# Designing a minibinder for a DinB superfamily protein

A tryptophan, the bulkiest of the amino acids, sits in one of the helices that form this site, with histidines and several loops nearby. The target is a DinB superfamily protein from the Bacteroidota/Chlorobiota group, possibly a single domain of it.

Target sequence: MTTDIILPIWKMGRTRLTNQLATITPESLSRRIHPDSNSIGWLLRHIAEVELLFAKNVFGRPLQVKLSTVGQGIKDLGHFTNLEELKGLLDESGRELEAAILDQEDGRWTTEITTREFGTITKAEALSRITTHTAWHAGQIAIIKKYDTAG

Starting minibinder, 93 residues: RPPFFTAAQLRINRPDAEELLPVARRLAAAARRGEPPDEEDLDEAASLLANIYLDFSDEDGSAGRLLREIYRAGPEAFEAFVAELEEELERSR

Backbone model:
């Protein structure tokens, strides 16, 4: 019951990312607002990494994630330029979160986890954080696409 | 002080914790010699620890700040970090 409500809500939030993927081109991956800001390619990688982190650490999915955009003051050095690899990773992170949600027993959504960054939160609250995190960075991508100028 | 690791963290994140151990040992050895920390080792350790801790701050990374605080506190502090990692890896086998 609770999972039947939560899954569509998460999927709806994720459309802020997925609706943009069809219009992202390999040439756009290096676009950024400022030389010291993050590119579209970096932001796509970052969304995937954090989605996998939540799937693993909140929901116990049996996966590993190599972090290139999380943990340290990591700078975007222009390495995320392969659109098919980024889309593949985003497909993986989406599937892992979907599986994580589907595997939750209804009574477990109020279970608390203790995190260093957020303190003690429920699994439902953690899902809200990852849903809004994905949408937040998808909004940054949309701005880069719209206002990255020829001059 | 609170322990650095829980059994659950290391059960879920055992591969990351196993990768962290040799890097943390190198950092502890450098701390014992009174050297500044190797920045590549710190960056690698911070990424592994962030994964273990569910730390995804976009700015300074709380995992990296913690490691620098431990390093600054002196070699005994970093050796304690390594010892707790070793102990918890063994307990969670």

Every complex here is a computed model, so each binding outcome is a prediction rather than a measurement. Each step mutates the working design, meaning the best binder so far.

## 1. Position 51

How would you describe the impact of N51S on binding? Strongly positive, the prediction says. In the binder's second helix, asparagine lies against the target's L53 and L67 and hydrogen-bonds with K56, N57 and the V65 backbone. Serine gives up several of these contacts but keeps the N57 bond, and reaches K56 through both side chain and backbone. A smaller polar residue probably lets the helix sit more comfortably. N51S enters the working design.

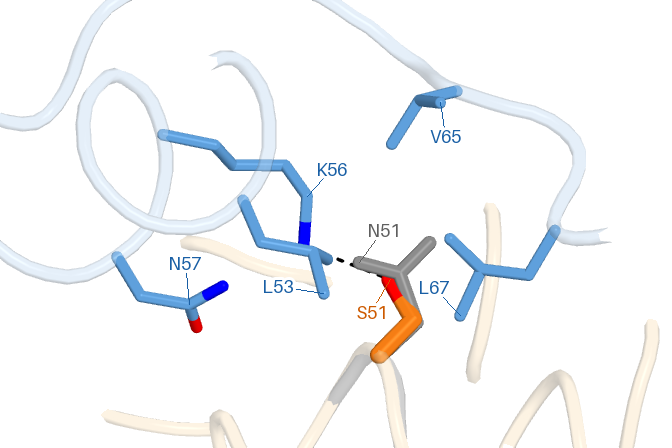
N51S beside the target's K56, N57 and L67, with the old side chain gray, the new one orange and target residues blue. Throughout, dashed lines are the polar contacts of just the one model drawn; the text follows the consensus of the predictions, so the two can differ.

## 2. Positions 50 and 66

What does A50L/L66F do to the strength of the complex? It is predicted to weaken it greatly. The binder's A50, in helix 2, grazes the target's L67, V70 and G71, while its L66, in helix 3, grazes R116. With both enlarged, the model cannot place the binder reliably. Crowding is plausible, though neither mutation can be singled out.

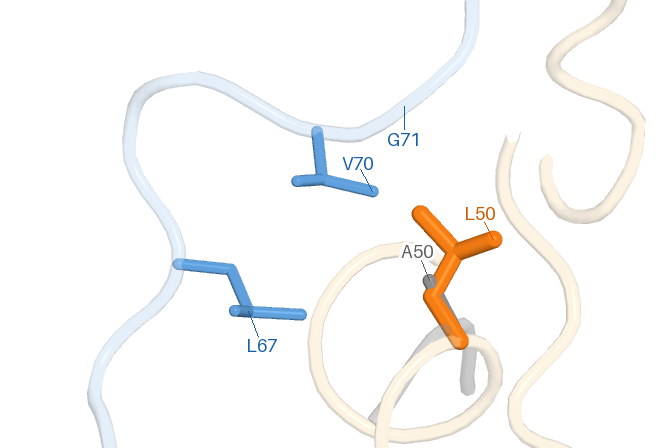
A50L with the target's L67, V70 and G71.

## 3. Positions 19 and 50

If you introduce E19R/A50Y, does binding go down? Yes, in the model it drops. Arginine in helix 1 only brushes the target's Q64. Tyrosine leans on the target's V70 and G71 and bonds to the Q72 backbone, but the binder's A46 loses its own contact with Q72. The ring may be holding the helix away from that loop.

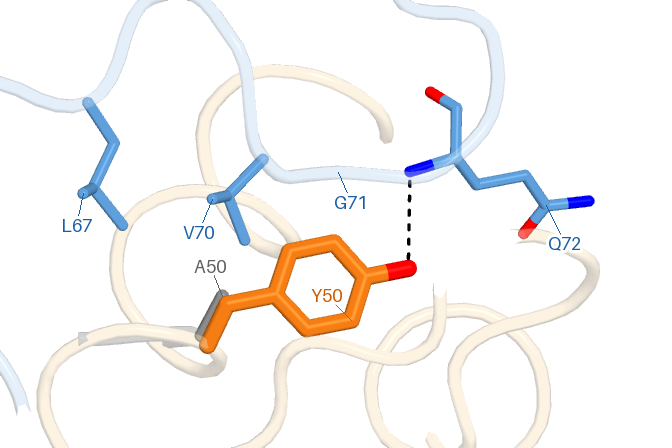
A50Y with the target's V70, G71 and Q72.

## 4. Positions 56 and 60

Where does F56D/D60L land relative to the working design? Above it, by prediction. The binder's F56, in the loop after helix 2, nestles among the target's V50, F54, V70, E117, F118 and H133. Aspartate keeps some of that contact and, despite nearby E117, forms a salt bridge with R129, while its backbone bonds to H46 and H133. Leucine at 60 lightly meets the target's G71 to G73, where aspartate had no lasting contact. The new polar bonds are the likelier cause, but the pair is tested together and both are kept.

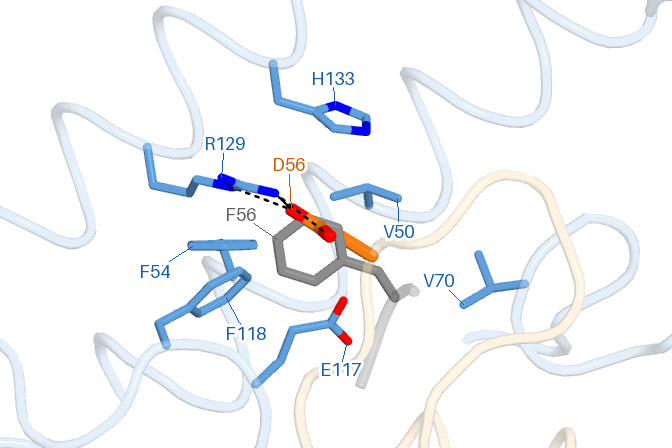
F56D among the target's V50, F118, R129 and H133.

## 5. Positions 4 and 60

What impact does F4M/L60V have on binding? A negative one, most likely, according to the model. Near the binder's N-terminus, methionine skims the target's R116 just as phenylalanine does. The shorter valine no longer reaches the target's G71, and the binder's D56 loses both backbone bonds to the histidines, which suggests a disturbed loop.

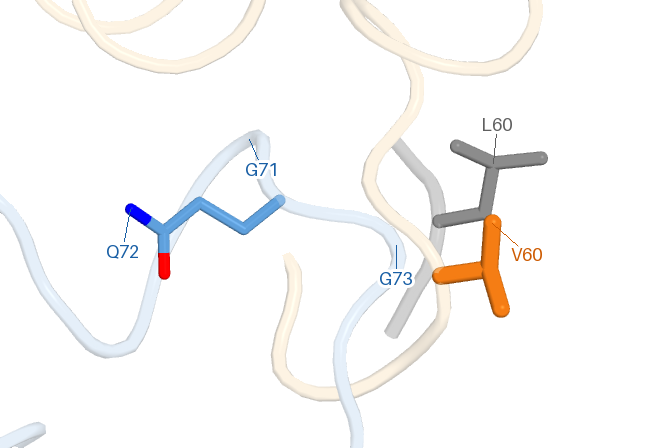
L60V with the target's G71, Q72 and G73.

## 6. Positions 59 and 60

What does E59M/L60Y do to the complex? It weakens the predicted binding sharply. In the binder's loop, methionine loses glutamate's faint touch on the target's Q72, and tyrosine rests on G73. The binder's D56 again loses its bond to the target's H46, so these neighbors may help set the loop's shape.

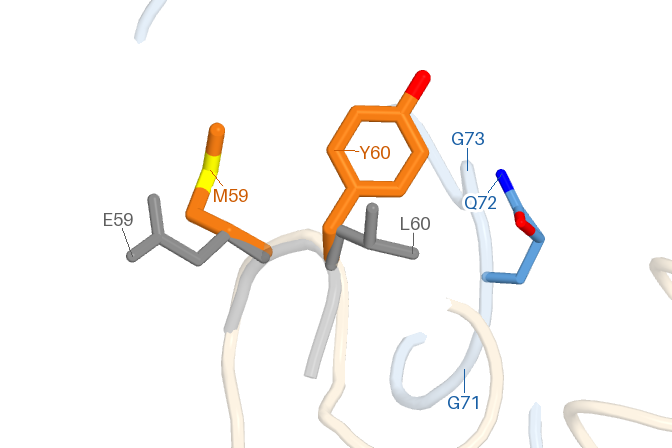
L60Y and E59M with the target's G71, Q72 and G73.

## 7. Position 55

So if you introduce D55I, does binding go down? Yes, predicted binding falls a long way. The binder's D55 sits near the target's E117, and removing a like charge ought to help. Yet isoleucine makes only glancing contacts, and the binder's D58 comes away from the target's W42, H46 and H137. Aspartate often stabilizes turns, and that may be its job here.

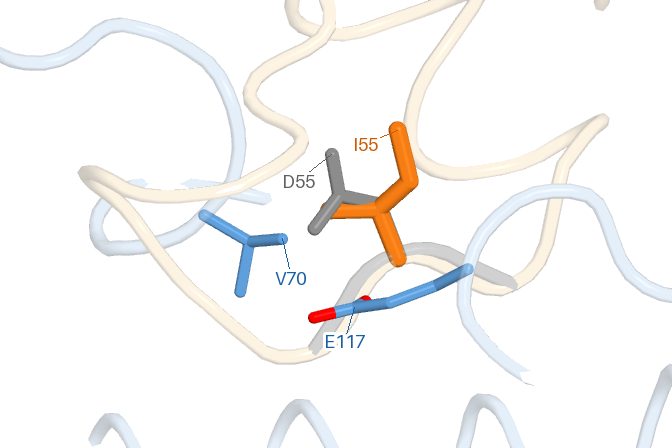
D55I with the target's V70 and E117.

## 8. Positions 15 and 58

Where does P15L/D58A land against the working design? Far below it in the prediction. The binder adopts a different pose. Position 15, in helix 1, moves from the target's Q64 to P62 and L63, and loop position 58 leaves W42, H46 and H137 for L53. Losing either the rigid proline or the aspartate's contacts could be responsible.

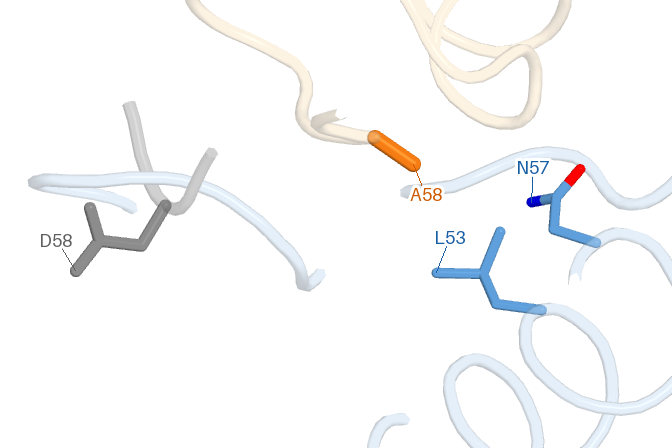
D58A with the target's L53 and N57, the old binder laid onto the new pose.

## 9. Positions 51 and 88

How does S51E/E88Y affect binding? Very negatively, the model suggests, and no dependable pose emerges. The binder's E88, in helix 4, has no regular partner on the target, whereas S51 bonds to K56 and N57. Suspicion therefore falls on glutamate, which could attract that lysine but may be too long for the space.

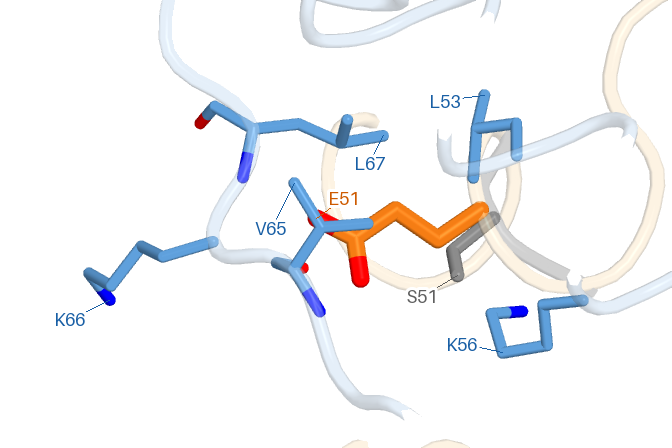
S51E near the target's L53, K56 and L67, the variant laid onto the earlier design's pose.

## 10. Position 50

What does A50R do to the strength of the complex? The computed complex is much weaker. Alanine rests against the target's V70, and arginine adds contact with G71 and a bond to the V70 backbone. Meanwhile, the binder's D56 loses its bonds to both histidines. As with leucine and tyrosine, the likely lesson is that this spot has little room.

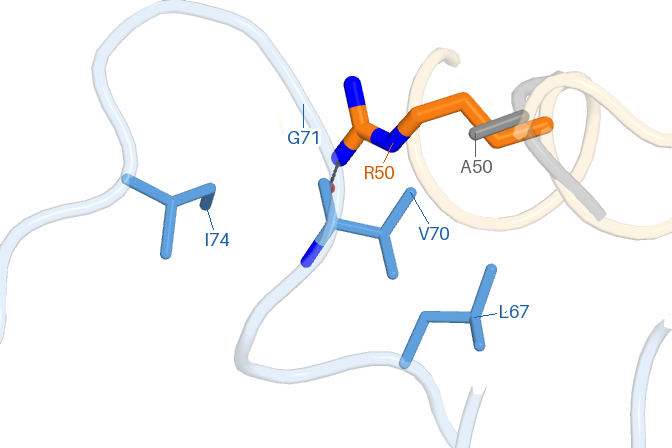
A50R with the target's L67, V70, G71 and I74.

## 11. Position 55

With D55F in place, does binding go down? Yes, it is expected to drop steeply. The ring replaces a like-charge encounter with packing against the target's R116 and E117, and the binder's D56 gains a backbone bond to E117. These contacts don't explain the loss, though it matches the isoleucine result and a role for aspartate in shaping the loop.

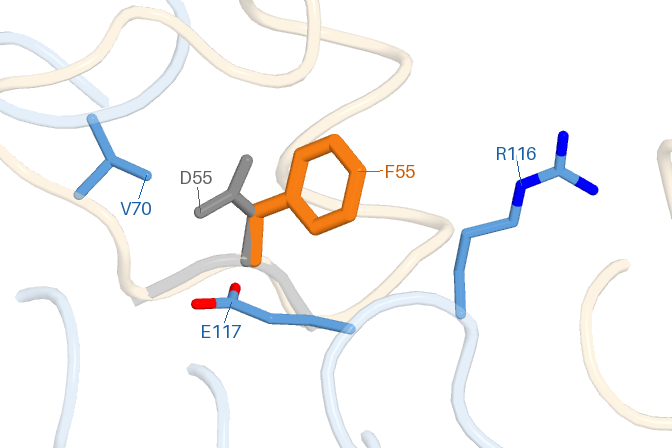
D55F with the target's V70, R116 and E117.

## 12. Positions 2, 46, 47 and 72

Where does P2R/A46L/S47L/R72E land relative to the working design? The prediction puts it above. In helix 2, L46 turns a faint touch into packing against the target's G71 and I74, and L47 trades a bond to Q72 for contact with L67 and I74. The binder's S57 and E59 now pair backbones with the target's G71 and Q72, while its D58 leaves H46 and H137 and bonds to N38.

The binder's R2 approaches the like-charged target R116, and its E72 stays out of contact. Covering a hydrophobic patch with leucines is a plausible explanation, although no mutation is isolated. All four carry forward.

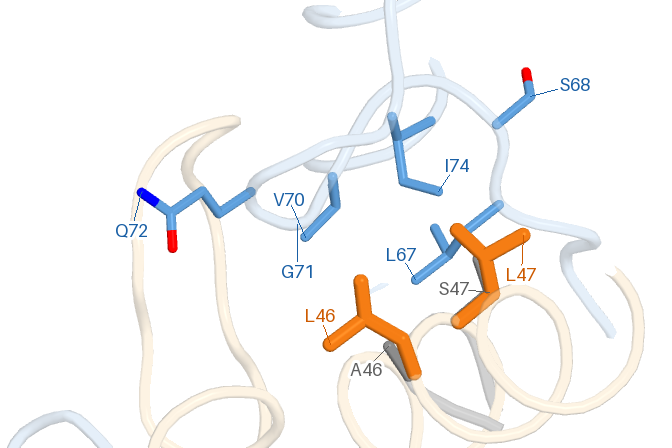
S47L and A46L with the target's L67, G71, Q72 and I74.

## 13. Positions 2, 9, 53 and 55

How would you describe the impact of R2E/Q9N/Y53I/D55F? Strongly negative for predicted binding. The binder's E2 gains a backbone bond to the target's R116, I53 keeps tyrosine's contact there, and N9 loses a faint touch. Its F55 spreads across the target's F54, V58, F118 and their neighbors, but the pose shifts and the binder's D16 loses a salt bridge to K56. D55F, already harmful alone, may be enough to account for this.

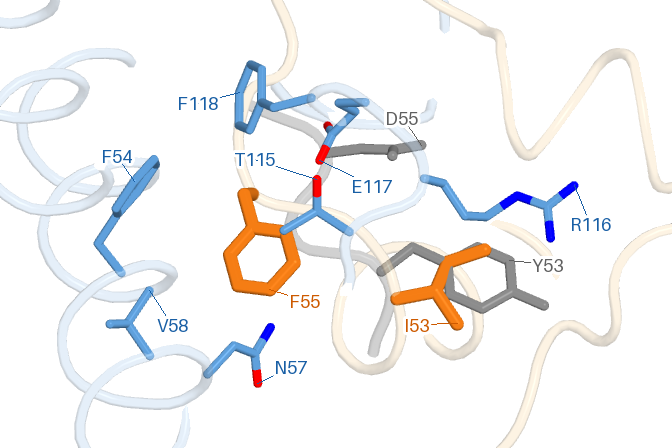
D55F and Y53I with the target's F54, R116, E117 and F118, the old binder laid onto the new pose.

## 14. Positions 2, 9, 51 and 53

What does R2W/Q9D/S51D/Y53W do to the complex? It weakens it greatly in the model. The binder's W2 and D9 find no stable partners, and W53 keeps tyrosine's contact with the target's R116. Aspartate at 51 forms a salt bridge with the target's K56, yet the binder's P15, L54 and D56 each lose a contact. That new charge pair may come at the cost of overall fit, though four mutations blur the cause.

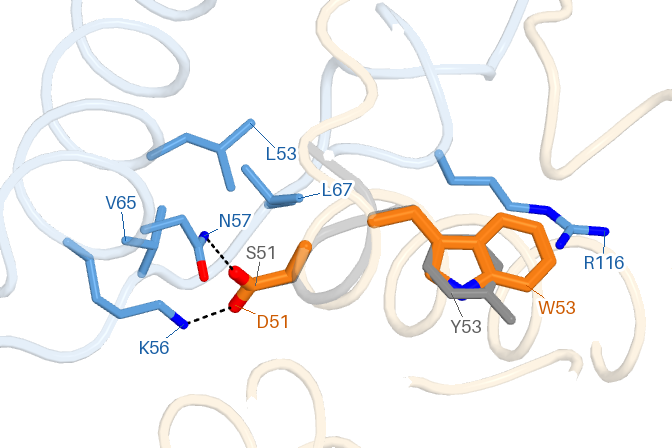
S51D and Y53W with the target's K56, N57 and R116.

## 15. Position 54

If you introduce L54F, does binding go down? Yes, the modeled drop is large. The binder's L54, just past helix 2, fills a pocket formed by the target's L53, F54, N57, T115 and F118. Phenylalanine touches all of these plus V58, while the binder's D43 loses the target's I74. The pocket probably fits leucine better than a broad, rigid ring.

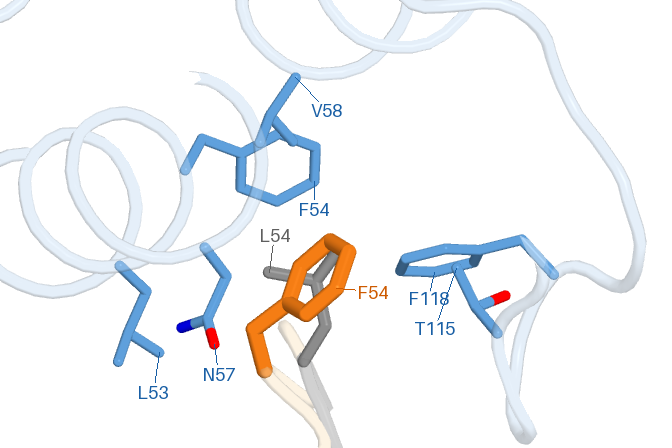
L54F among the target's L53, F54, V58 and F118.

## 16. Positions 46 and 57

Where does L46K/S57Y land against the working design? Far below it, as computed. Lysine bonds to the backbone of the target's Q72 but abandons leucine's packing with G71 and I74. Tyrosine loses serine's backbone pairing with G71 and makes only light contacts. Both changes appear to loosen the hold on this target loop.

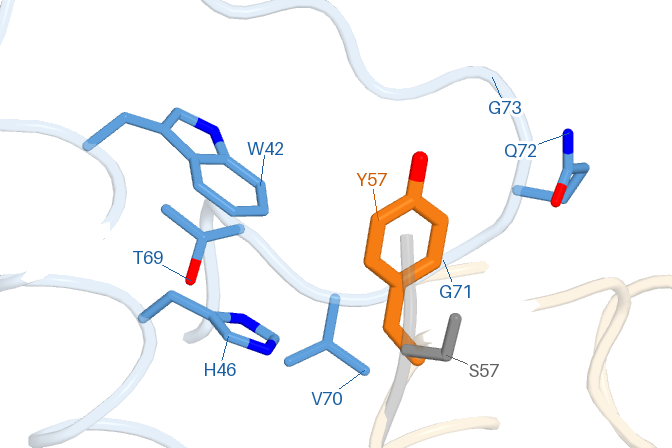
S57Y with the target's H46, T69, V70 and G71.

## 17. Positions 47 and 51

What is the impact of L47N/S51I on binding? It is predicted to be strongly negative. Polar asparagine leaves the target's I74 and only grazes L67. Isoleucine meets the target's L53 and L67 but has no hydroxyl, and both bonds from position 51 to K56 disappear. Each residue seems to bring the opposite of the chemistry its spot favors.

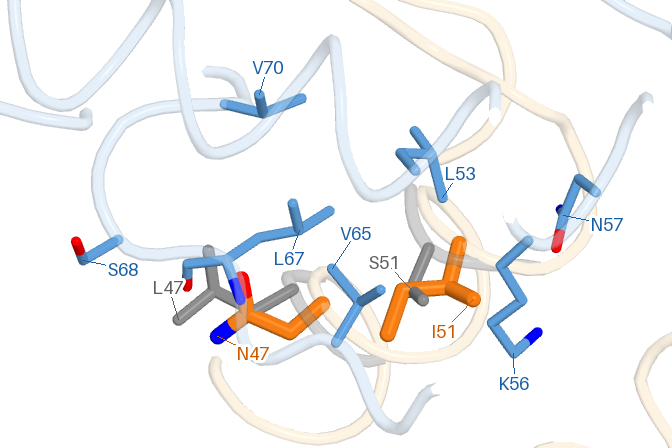
S51I and L47N with the target's L53, K56, N57 and L67.

## 18. Position 56

What does D56H do to the strength of the complex? It weakens it, in the prediction. Histidine keeps the backbone bond to the target's H46 but loses the one to H133, and the salt bridge with R129 becomes an ordinary hydrogen bond. Together with step 4, this suggests the pocket prefers a compact negative charge to a ring.

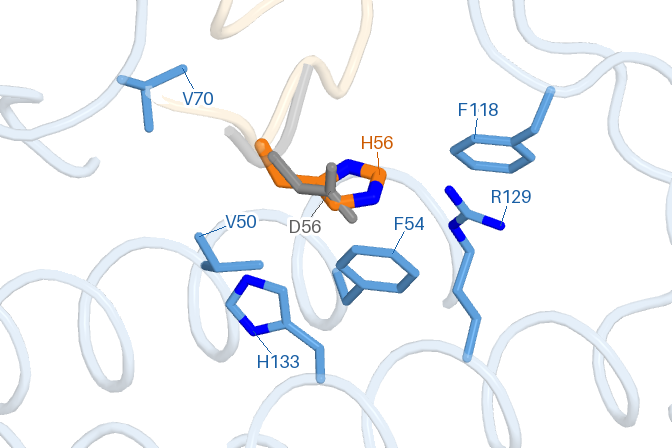
D56H among the target's V50, F118, R129 and H133.

## What this target wants

The best design is the one from step 12, carrying P2R/A46L/S47L/N51S/F56D/D60L/R72E. It is predicted to bind far better than the start, and its interface is modeled with confidence.

Final sequence: RRPFFTAAQLRINRPDAEELLPVARRLAAAARRGEPPDEEDLDEALLLLASIYLDDSDELGSAGRLLREIYEAGPEAFEAFVAELEEELERSR

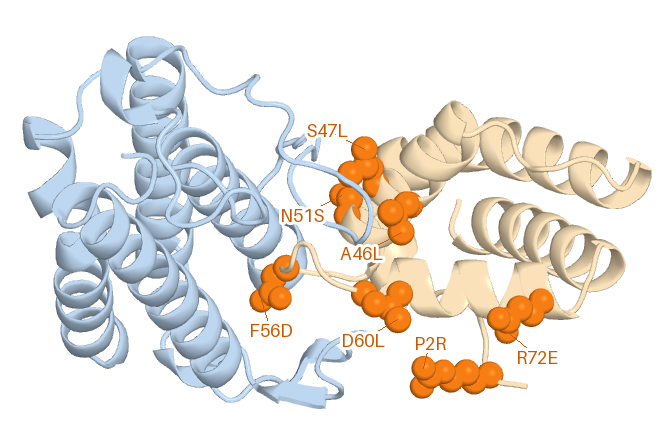
The final complex, with the target pale blue, the binder pale orange and side chains that differ from the start as orange spheres.

The binder's second helix and the following loop carry the interface. Along the helix, the predictions favor leucines at 46 and 47 over the target's I74 and L67, a small alanine at 50, and serine at 51 facing K56 and N57. In the loop, they favor leucine at 54 in the pocket by the target's F54 and F118, aspartate at 55 despite nearby E117, and aspartate at 56 paired with R129.

The evidence is less direct for keeping the binder's S57 to L60, which meet the target's N38, W42, G71 and Q72. Supporting contacts run from the binder's first helix to K56 and Q64, and from its third helix to R116 and E117.

The predictions disfavor extra bulk at binder positions 50, 51 and 54, hydrophobic replacements at 55, and probably polar residues at 46 and 47. Above all, they argue against gaining a local contact at the expense of the bonds between the binder's D56 and the target's H46, H133 and R129.